Edits to an antibody Fv modelled against the molybdopterin synthase sulfur carrier subunit

The starting design is an antibody Fv that sits on the molybdopterin synthase sulfur carrier subunit mainly through its light chain. None of these antibodies has been made or assayed, and all structures and outcomes are computed.

Target: MMKVLFFASYREQLNCNELMLSADEQPATLSELRKQLSEKGDDWREVMEDGRTLVAVNQAMTRRDAELKDGDEVAFFPPVTGG

Starting design: VH: EVKLLESGPGLVAPSESLSITCTISGFSLTENDVSWIRQPPGKGLEWLGVIWSDGSTDFNSLFKSRLSITRDNSKSQVFLEMDSLQTDDTAMYYCAKLDEYTGPGYWGQGTSVTVSS VL: EIVMTQSPKFMSTSIGDRVNITCKATQNVDHVLTWYQQKPGQSPQALIFLILVRNTGVPARFTGSGSGTDFTLTINNVKSEDLADYFCLQNKQLPWTFGSGTKLEIK

In silico complex, binder last:
């Protein structure tokens, strides 16, 4: 299982706190994950295509594409204002 | 390498003023934010205020009437001024560089200030 | 002002134990939540930011969880070097406020 977490306003915008992806649903890269999630609807596309969205893979900030594997955790956060 | 170093008077008499200098290196004051935090002996942390990269300031309302934060960009220094000190102002005083996501991320070692007659 | 209430205030634990430290906010602070470690005689150091992201060099046995108003720092397999005070911080809204702190001792 791969776990995908959403925080703050993304939880309300997407009406989703987390997703669990089984092995046959799992993308191989973070870019593929963002593309797969963007296809779920307009609200999802807005979040996934926003270049300011913060991403962490396995509790480490991730600023580039990354390989993903079973058991990984991916977290999405809105940008932090005032910084 | 990011560094901050606080320098203060050590001992201050009640009702007098406090001046602390934070000397920084490894980053620019015009591109980064610096905050002041204090910690009374054996107690928790109290946020005092911040000077933003654009030079504007915000203060904790509990201290706002007594605080001033200024800087000299050419000397890489940030200054904390506090008026009308009382014994409960005894604390370790820190300056800290803000990080993009953490708030105060890089801290100085602190300077101890004791307010005593 | 947003009040950050930490629990417990004091904890005595053994090497190898799992410790949970909680922080509760009186208002939603979103994901703008940082955990600090302060070892005796030292300045605070950021452990975890954005609720769950480990700062550089922080061991994997430190994990963060929670959201909105309820947050937890978990220390798995406690080691002697974990003797410290631990604080949460919200900096979503001015004034920025720290939790009251948790003193962790190793018996």
């Amino acid at each position: 299982m791969m776990k995908v977490l959403f925080f703050a306003s993304y939880r309300e915008q997407l009406n989703c706190n987390e997703l669990m992806l089984s092995a046959d649903e799992q993308p191989a890269t973070l870019s593929e994950l963002r593309k797969q999630l963007s296809e779920k609807g307009d609200d999802w596309r807005e979040v996934m295509e926003d270049g300011r969205t913060l991403v962490a893979v396995n509790q480490a900030m991730t600023r580039r594409d990354a390989e993903l594997k079973d058991g990984d955790e991916v977290a999405f956060f809105p940008p932090v204002t005032g910084g | 390498e990011v560094k901050l170093l606080e320098s203060g008077p050590g001992l201050v008499a009640p009702s007098e003023s406090l001046s602390i200098t934070c000397t920084i290196s490894g980053f620019s004051l015009t591109e980064n934010d610096v905050s002041w935090i204090r910690q009374p002996p054996g107690k928790g942390l109290e946020w005092l205020g911040v000077i933003w990269s654009d030079g504007s300031t915000d203060f904790n309302s509990l201290f706002k009437s007594r605080l001033s934060i200024t800087r000299d960009n050419s000397k890489s220094q940030v200054f904390l001024e506090m008026d009308s000190l009382q014994t409960d102002d005894t604390a370790m005083y820190y300056c800290a560089k803000l990080d993009e996501y953490t708030g105060p991320g890089y801290w100085g070692q602190g300077t101890s200030v004791t307010v005593s007659s | 002002e947003i009040v950050m209430t930490q629990s417990p205030k004091f904890m005595s634990t053994s090497i190898g134990d799992r410790v949970n430290i909680t922080c509760k906010a009186t208002q939603n602070v979103d994901h703008v939540l940082t955990w600090y470690q302060q070892k005796p005689g030292q300045s605070p150091q950021a452990l975890i930011f954005l609720i769950l992201v480990r700062n550089t060099g922080v061991p994997a046995r430190f994990t963060g969880s929670g959201s909105g108003t309820d947050f937890t720092l978990t220390i798995n397999n406690v080691k002697s070097e974990d003797l410290a005070d631990y604080f949460c911080l919200q900096n979503k809204q001015l004034p920025w406020t720290f939790g009251s702190g948790t003193k962790l001792e190793i018996k």

Numbering runs sequentially along each chain and follows no antibody scheme. Light-chain CDR-L2 lies across target strand residues Phe7 and Phe77 and the Gln59–Met61 loop, where light-chain Arg54 hydrogen-bonds to Gln59. CDR-L1 meets target Ala8, Phe77 and Pro78, and light-chain framework Ser67 hydrogen-bonds to target Arg11. Heavy-chain Tyr101 rests on target Leu54 and Met61. Each variant is built from, and compared with, the working design, the best so far.

Variant 1. Heavy-chain Glu100Gly removes a side chain that grazes target Arg63 and Val80. Light-chain Asp30Gly and Ile51Lys replace residues resting on target Ala8 and Phe7, respectively. The variant underperforms badly in silico and has no reliable placement. A charge beside Phe7 may be costly, and the glycines may loosen their loops.

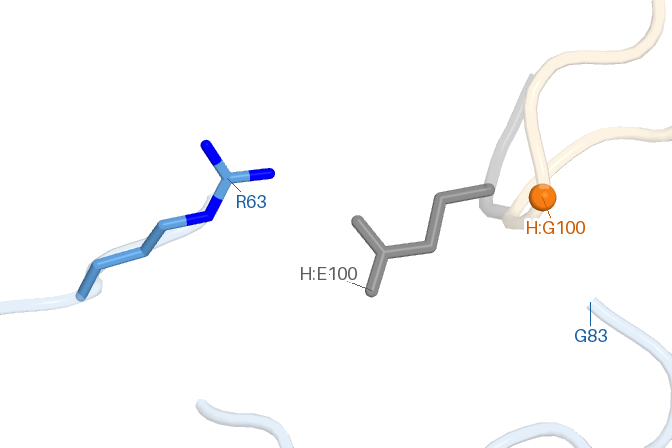
Heavy-chain Glu100Gly near target Arg63 and Gly83, overlaid on the earlier pose, with the old side chain gray, the new one orange and target residues blue. Dashes in these pictures mark polar contacts in a single prediction; the text counts only contacts that most of the models share.

Variant 2. Heavy-chain Tyr101Phe alters the ring on target Leu54 and Met61. Light-chain Leu50Arg changes a contact with target Phe77, and Leu52Val one with Phe7, Gln59 and Phe77. The set is predicted to weaken binding greatly, leaving the pose uncertain. Arginine plausibly suits this nonpolar surface poorly, while valine has less reach than leucine.

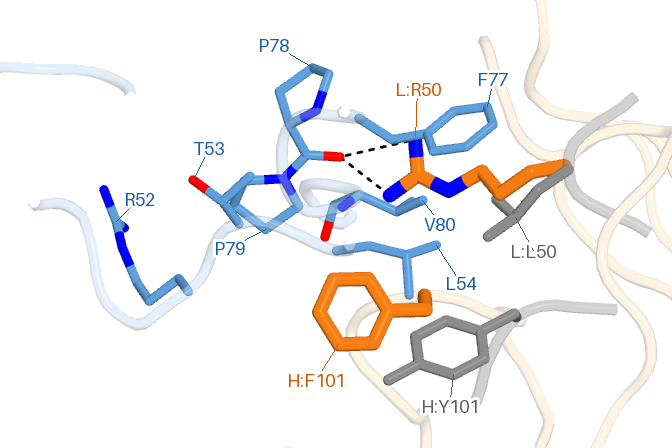
Heavy-chain Tyr101Phe and light-chain Leu50Arg, with target Leu54, Phe77 and Val80 among the residues drawn.

Variant 3. Light-chain Asp30Leu changes the neighbor of target Ala8, and light-chain Leu52Asp the residue against target Phe7, Gln59 and Phe77. In silico the pair underperforms by a wide margin, with no dependable pose. A carboxylate at position 52 would probably shed water to sit among aromatic rings, close to the like-charged target Glu73.

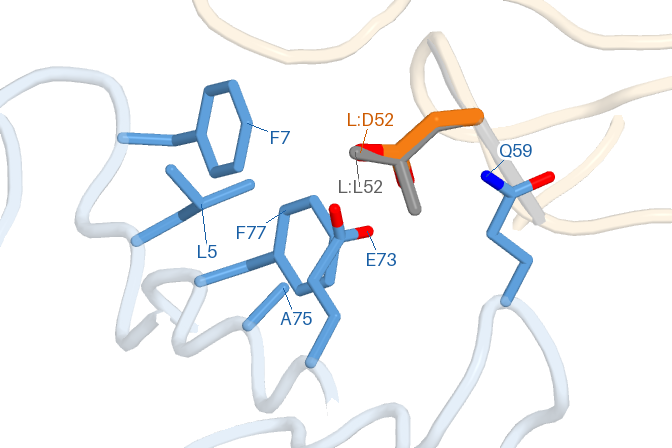
Light-chain Leu52Asp overlaid on the earlier pose, near target Phe7, Gln59, Glu73 and Phe77.

Variant 4. Heavy-chain Tyr101Gly removes the ring covering target Leu54 and Met61, while light-chain Asp30Arg reverses the charge beside target Ala8. This is predicted to weaken binding sharply, and the complex cannot be modelled with confidence. Lost packing, a looser CDR-H3 or the new charge could each contribute.

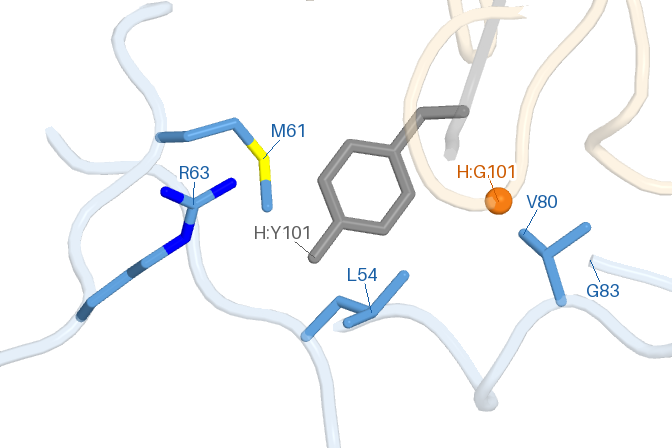
Heavy-chain Tyr101Gly overlaid on the earlier pose, near target Leu54, Met61 and Arg63.

Variant 5. Heavy-chain Tyr101Glu replaces the same ring on target Leu54 and Met61, and light-chain Leu50Met replaces a leucine touching target Phe77. The pair is predicted to strengthen binding and becomes the working design. Heavy-chain Glu101 forms a salt bridge with target Arg63. Light-chain Met50 spreads over target Leu54, Met61, Phe77 and Val80, and light-chain Val32 now meets Val80 too. The flexible methionine appears to take over the nonpolar surface the tyrosine vacates, so the edits may cooperate.

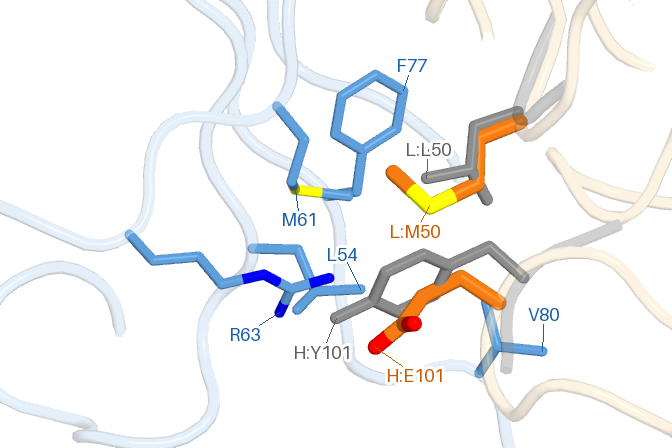
Light-chain Leu50Met and heavy-chain Tyr101Glu with target Leu54, Met61, Arg63, Phe77 and Val80.

Variant 6. Heavy-chain Glu100Lys reverses a charge that only brushes target Val80. Light-chain Phe49Tyr adds a hydroxyl to a framework ring lying on target Met61. The variant outperforms the working design in silico, and both edits are kept. Each new residue touches what its predecessor did, while heavy-chain Glu101 gains target Leu54 and light-chain Thr63 gains target Gln59. A small resettling is possible, but the contacts offer no clear explanation.

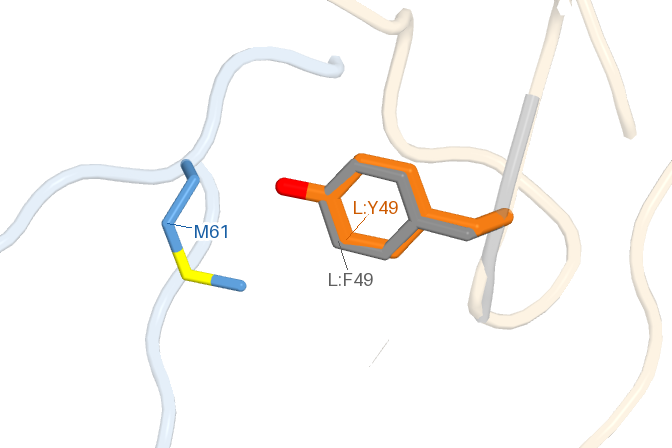
Light-chain Phe49Tyr beside target Met61.

Variant 7. Heavy-chain Lys100Val changes the marginal contact with target Val80. Light-chain Asp30Ser alters the residue on target Ala8, and Met50Gln the one spanning target Leu54, Met61, Phe77 and Val80. Together they are predicted to weaken binding severely, and no convincing pose emerges. Glutamine is about as long as methionine, but its amide probably finds few hydrogen-bond partners in this hydrophobic patch.

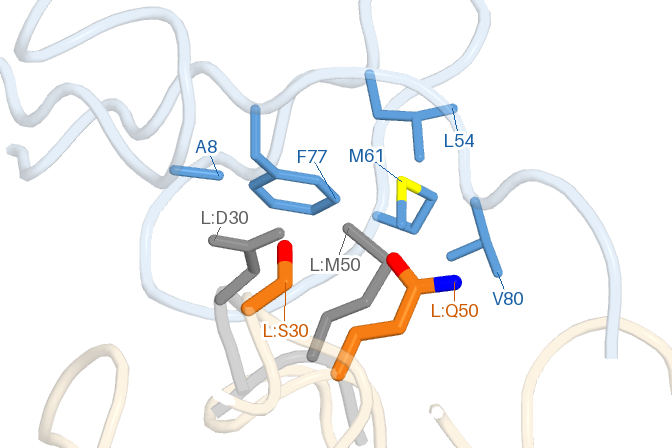
Light-chain Met50Gln and Asp30Ser with target Ala8, Leu54, Met61, Phe77 and Val80.

Variant 8. Light-chain Val32Ile enlarges a residue touching target Val80. Light-chain Leu52Ser shrinks one that now contacts target Phe7, Gln59, Ala75 and Phe77. The variant heavily underperforms in silico, and its placement is unresolved. Serine likely leaves the strand surface uncovered, although crowding by isoleucine is also possible.

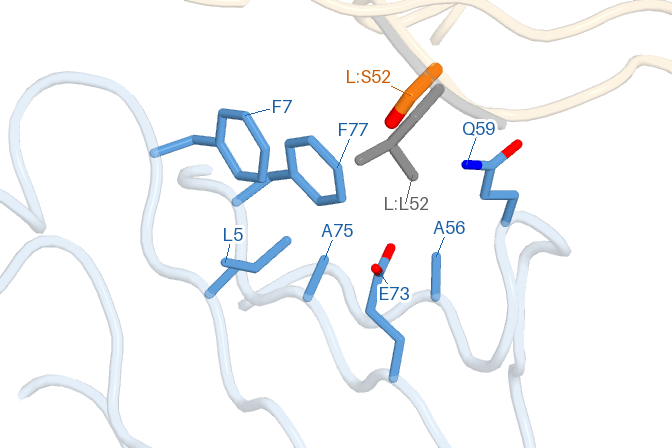
Light-chain Leu52Ser with nearby target residues, including Phe7, Gln59, Ala75 and Phe77.

Variant 9. Heavy-chain Glu101Met replaces the residue that pairs with target Arg63 and touches Leu54 and Val80. Light-chain His31Tyr changes a ring that contacts target Phe77, Pro78 and Val80 and hydrogen-bonds to the Pro78 backbone. The edits are predicted to weaken binding substantially. Light-chain Tyr31 keeps those interactions and adds target Ala8, but heavy-chain Met101 only skims the surface and forms no salt bridge. Light-chain Val32 and Met50 lose target Val80, and light-chain Tyr49 loses target Met61, suggesting that the wider interface has shifted.

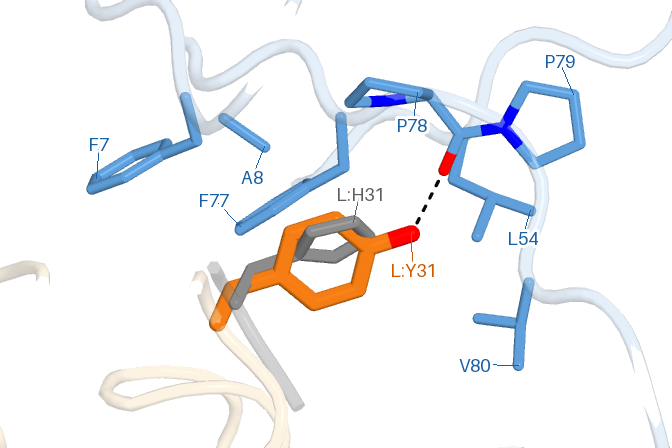
Light-chain His31Tyr near target Ala8, Phe77, Pro78 and Val80.

Variant 10. Light-chain Leu52Arg changes the residue on target Phe7, Gln59, Ala75 and Phe77, and Val53Ile the one on Ala60, Met61 and Phe77. Light-chain Arg54Tyr replaces a hydrogen-bond partner of target Asn58 and Gln59. The variant drastically underperforms in silico, with no trustworthy pose. Charge over the nonpolar strands and disturbed bonding to the loop are both plausible causes.

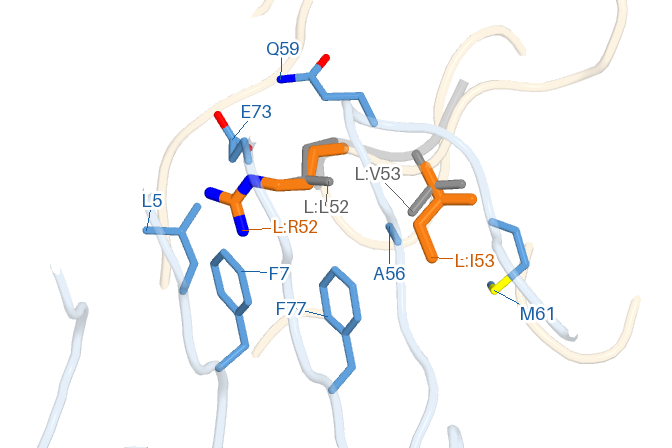
Light-chain Leu52Arg and Val53Ile overlaid on the earlier pose, near target Phe7, Gln59, Met61 and Phe77.

Variant 11. Heavy-chain Lys100Val again changes the glancing contact with target Val80, this time alongside light-chain Val53Ala, which trims the side chain on target Ala60, Met61 and Phe77. The combination is predicted to weaken binding markedly and yields no settled pose. Alanine may leave a central gap, but heavy-chain Val100 also appears in variant 7 and could share the blame.

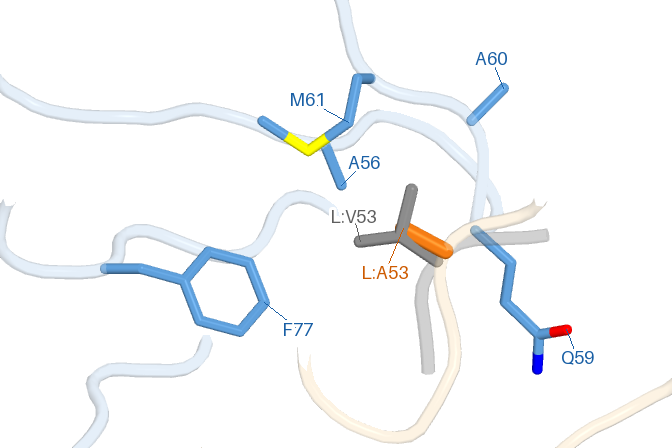
Light-chain Val53Ala with target Ala56, Gln59, Ala60, Met61 and Phe77.

Variant 12. Heavy-chain Gly105Leu and light-chain Asn55Asp change residues with no lasting target contact. Light-chain Leu52Trp enlarges the residue on target Phe7, Gln59, Ala75 and Phe77. This variant outperforms the working design in silico and replaces it. Light-chain Trp52 retains those contacts and extends to target Leu5, Ala56, Asn58 and Glu73. Light-chain Arg54 now also packs against target Gln59, which light-chain Thr63 leaves. The broad indole, covering surface that leucine misses, is the likeliest contributor, although the other edits could act indirectly.

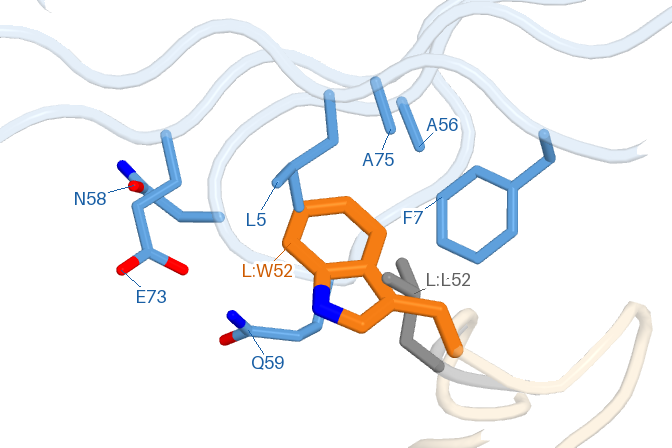
Light-chain Leu52Trp with target Leu5, Phe7, Ala56, Asn58, Gln59, Glu73 and Ala75.

Variant 13. Light-chain His31Val replaces the ring that touches target Ala8, Phe77, Pro78 and Val80 and bonds to the Pro78 backbone. Light-chain Arg54Gln alters a partner of target Gln59, and Trp96Asn a residue grazing target Gly83. The set is predicted to weaken binding greatly. Light-chain Val31 keeps only target Phe77 and Pro78, without the hydrogen bond. Light-chain Gln54 retains packing and the backbone-to-backbone bond with Gln59 but loses the other hydrogen bond, and light-chain Asn96 makes no persistent contact. Heavy-chain Glu101 and light-chain Asp30 lose their packing too. New hydrogen bonds, from heavy-chain Lys100 to target Val80 and light-chain Trp52 to target Gln59, apparently do not compensate.

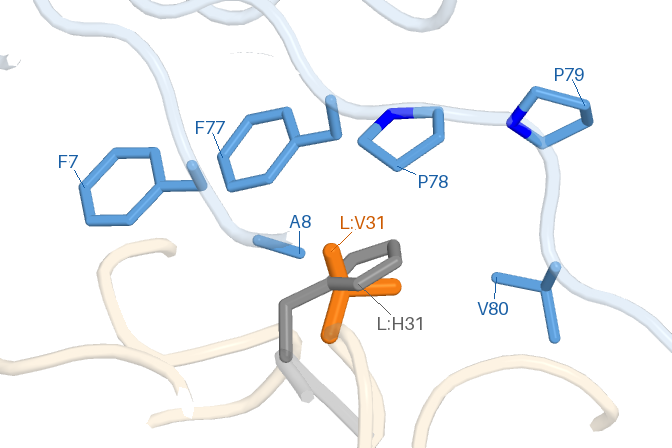
Light-chain His31Val near target Ala8, Phe77, Pro78 and Val80.

Variant 14. Light-chain Trp52Tyr puts a smaller ring on the surface around target Phe7, Ala75 and Phe77, and light-chain Arg54Phe replaces the residue bonded to target Gln59. In silico the variant underperforms severely and gives no reliable pose. Tyrosine may fit less well than the indole, and phenylalanine's side chain cannot reproduce arginine's hydrogen bonding.

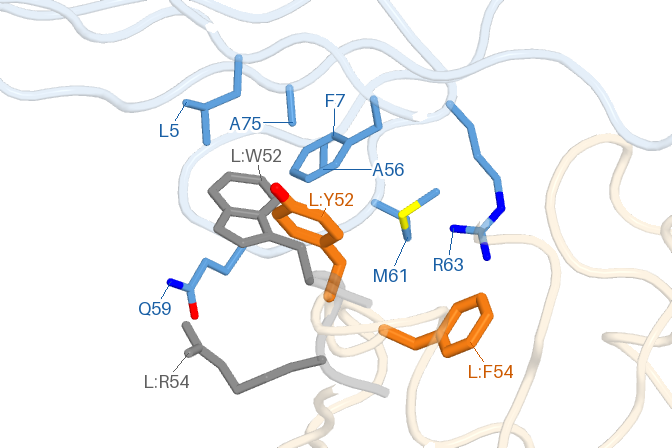
Light-chain Trp52Tyr and Arg54Phe near target Phe7, Gln59, Met61 and Ala75.

Variant 15. Light-chain Trp52Ser removes the indole from that same surface, while light-chain Val53Met lengthens the residue on target Ala60, Met61 and Phe77. These edits are predicted to weaken binding sharply, leaving the orientation in doubt. As in variant 8, serine probably covers too little, and methionine may overfill the neighboring site.

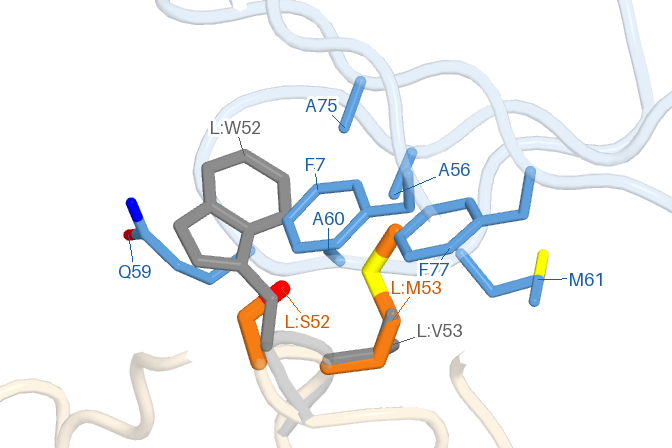
Light-chain Trp52Ser and Val53Met overlaid on the earlier pose, near target Phe7, Gln59, Met61 and Phe77.

Variant 16. Heavy-chain Glu101Tyr restores the starting residue at a position now touching target Leu54 and Val80. Light-chain Asn91Thr changes a faint contact with target Gly83, and Lys92Ser a residue with no consistent contact. The variant underperforms by a large margin in silico, without a credible pose. Tyrosine may now compete with light-chain Met50 for space, though the CDR-L3 edits could also matter.

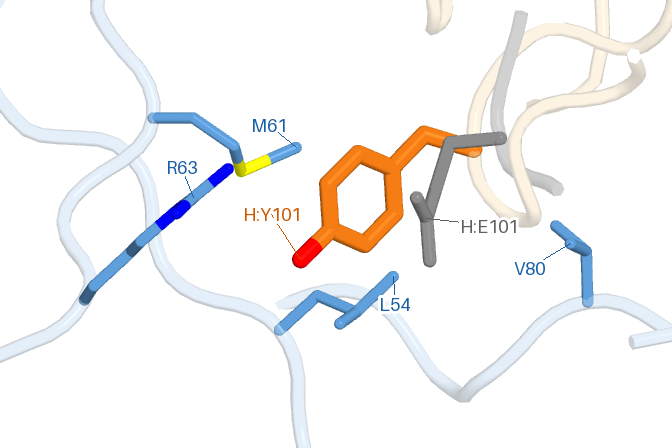
Heavy-chain Glu101Tyr with target Leu54, Met61, Arg63 and Val80.

The best design overall is variant 12, which far outperforms the start in silico and has a confidently modelled interface. It carries heavy-chain Glu100Lys, Tyr101Glu and Gly105Leu, and light-chain Phe49Tyr, Leu50Met, Leu52Trp and Asn55Asp.

Final design: VH: EVKLLESGPGLVAPSESLSITCTISGFSLTENDVSWIRQPPGKGLEWLGVIWSDGSTDFNSLFKSRLSITRDNSKSQVFLEMDSLQTDDTAMYYCAKLDKETGPLYWGQGTSVTVSS VL: EIVMTQSPKFMSTSIGDRVNITCKATQNVDHVLTWYQQKPGQSPQALIYMIWVRDTGVPARFTGSGSGTDFTLTINNVKSEDLADYFCLQNKQLPWTFGSGTKLEIK

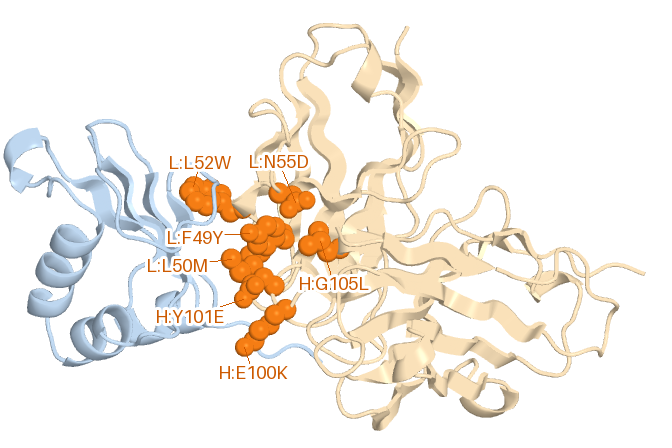
The final complex, with the target pale blue, the binder pale orange and side chains that differ from the start as orange spheres.

Because every variant combines edits, the preferences of individual positions are inferences. The predictions favor broad hydrophobic coverage by light-chain CDR-L2: tryptophan at 52 across the target strands, flexible methionine at 50 among target Leu54, Met61, Phe77 and Val80, and compact branched residues at 51 and 53. Around this core they favor light-chain Tyr49 on target Met61, Asp30 beside target Ala8, and hydrogen bonding from light-chain His31 to target Pro78 and light-chain Arg54 to target Gln59. Alongside light-chain Met50, glutamate is preferred at heavy-chain 101, although its salt bridge to target Arg63 is not seen in the final model. The predictions argue against charged or small polar side chains at light-chain 50 to 52, resizing light-chain Val53, and giving up the hydrogen bonds at the edge of the hydrophobic patch.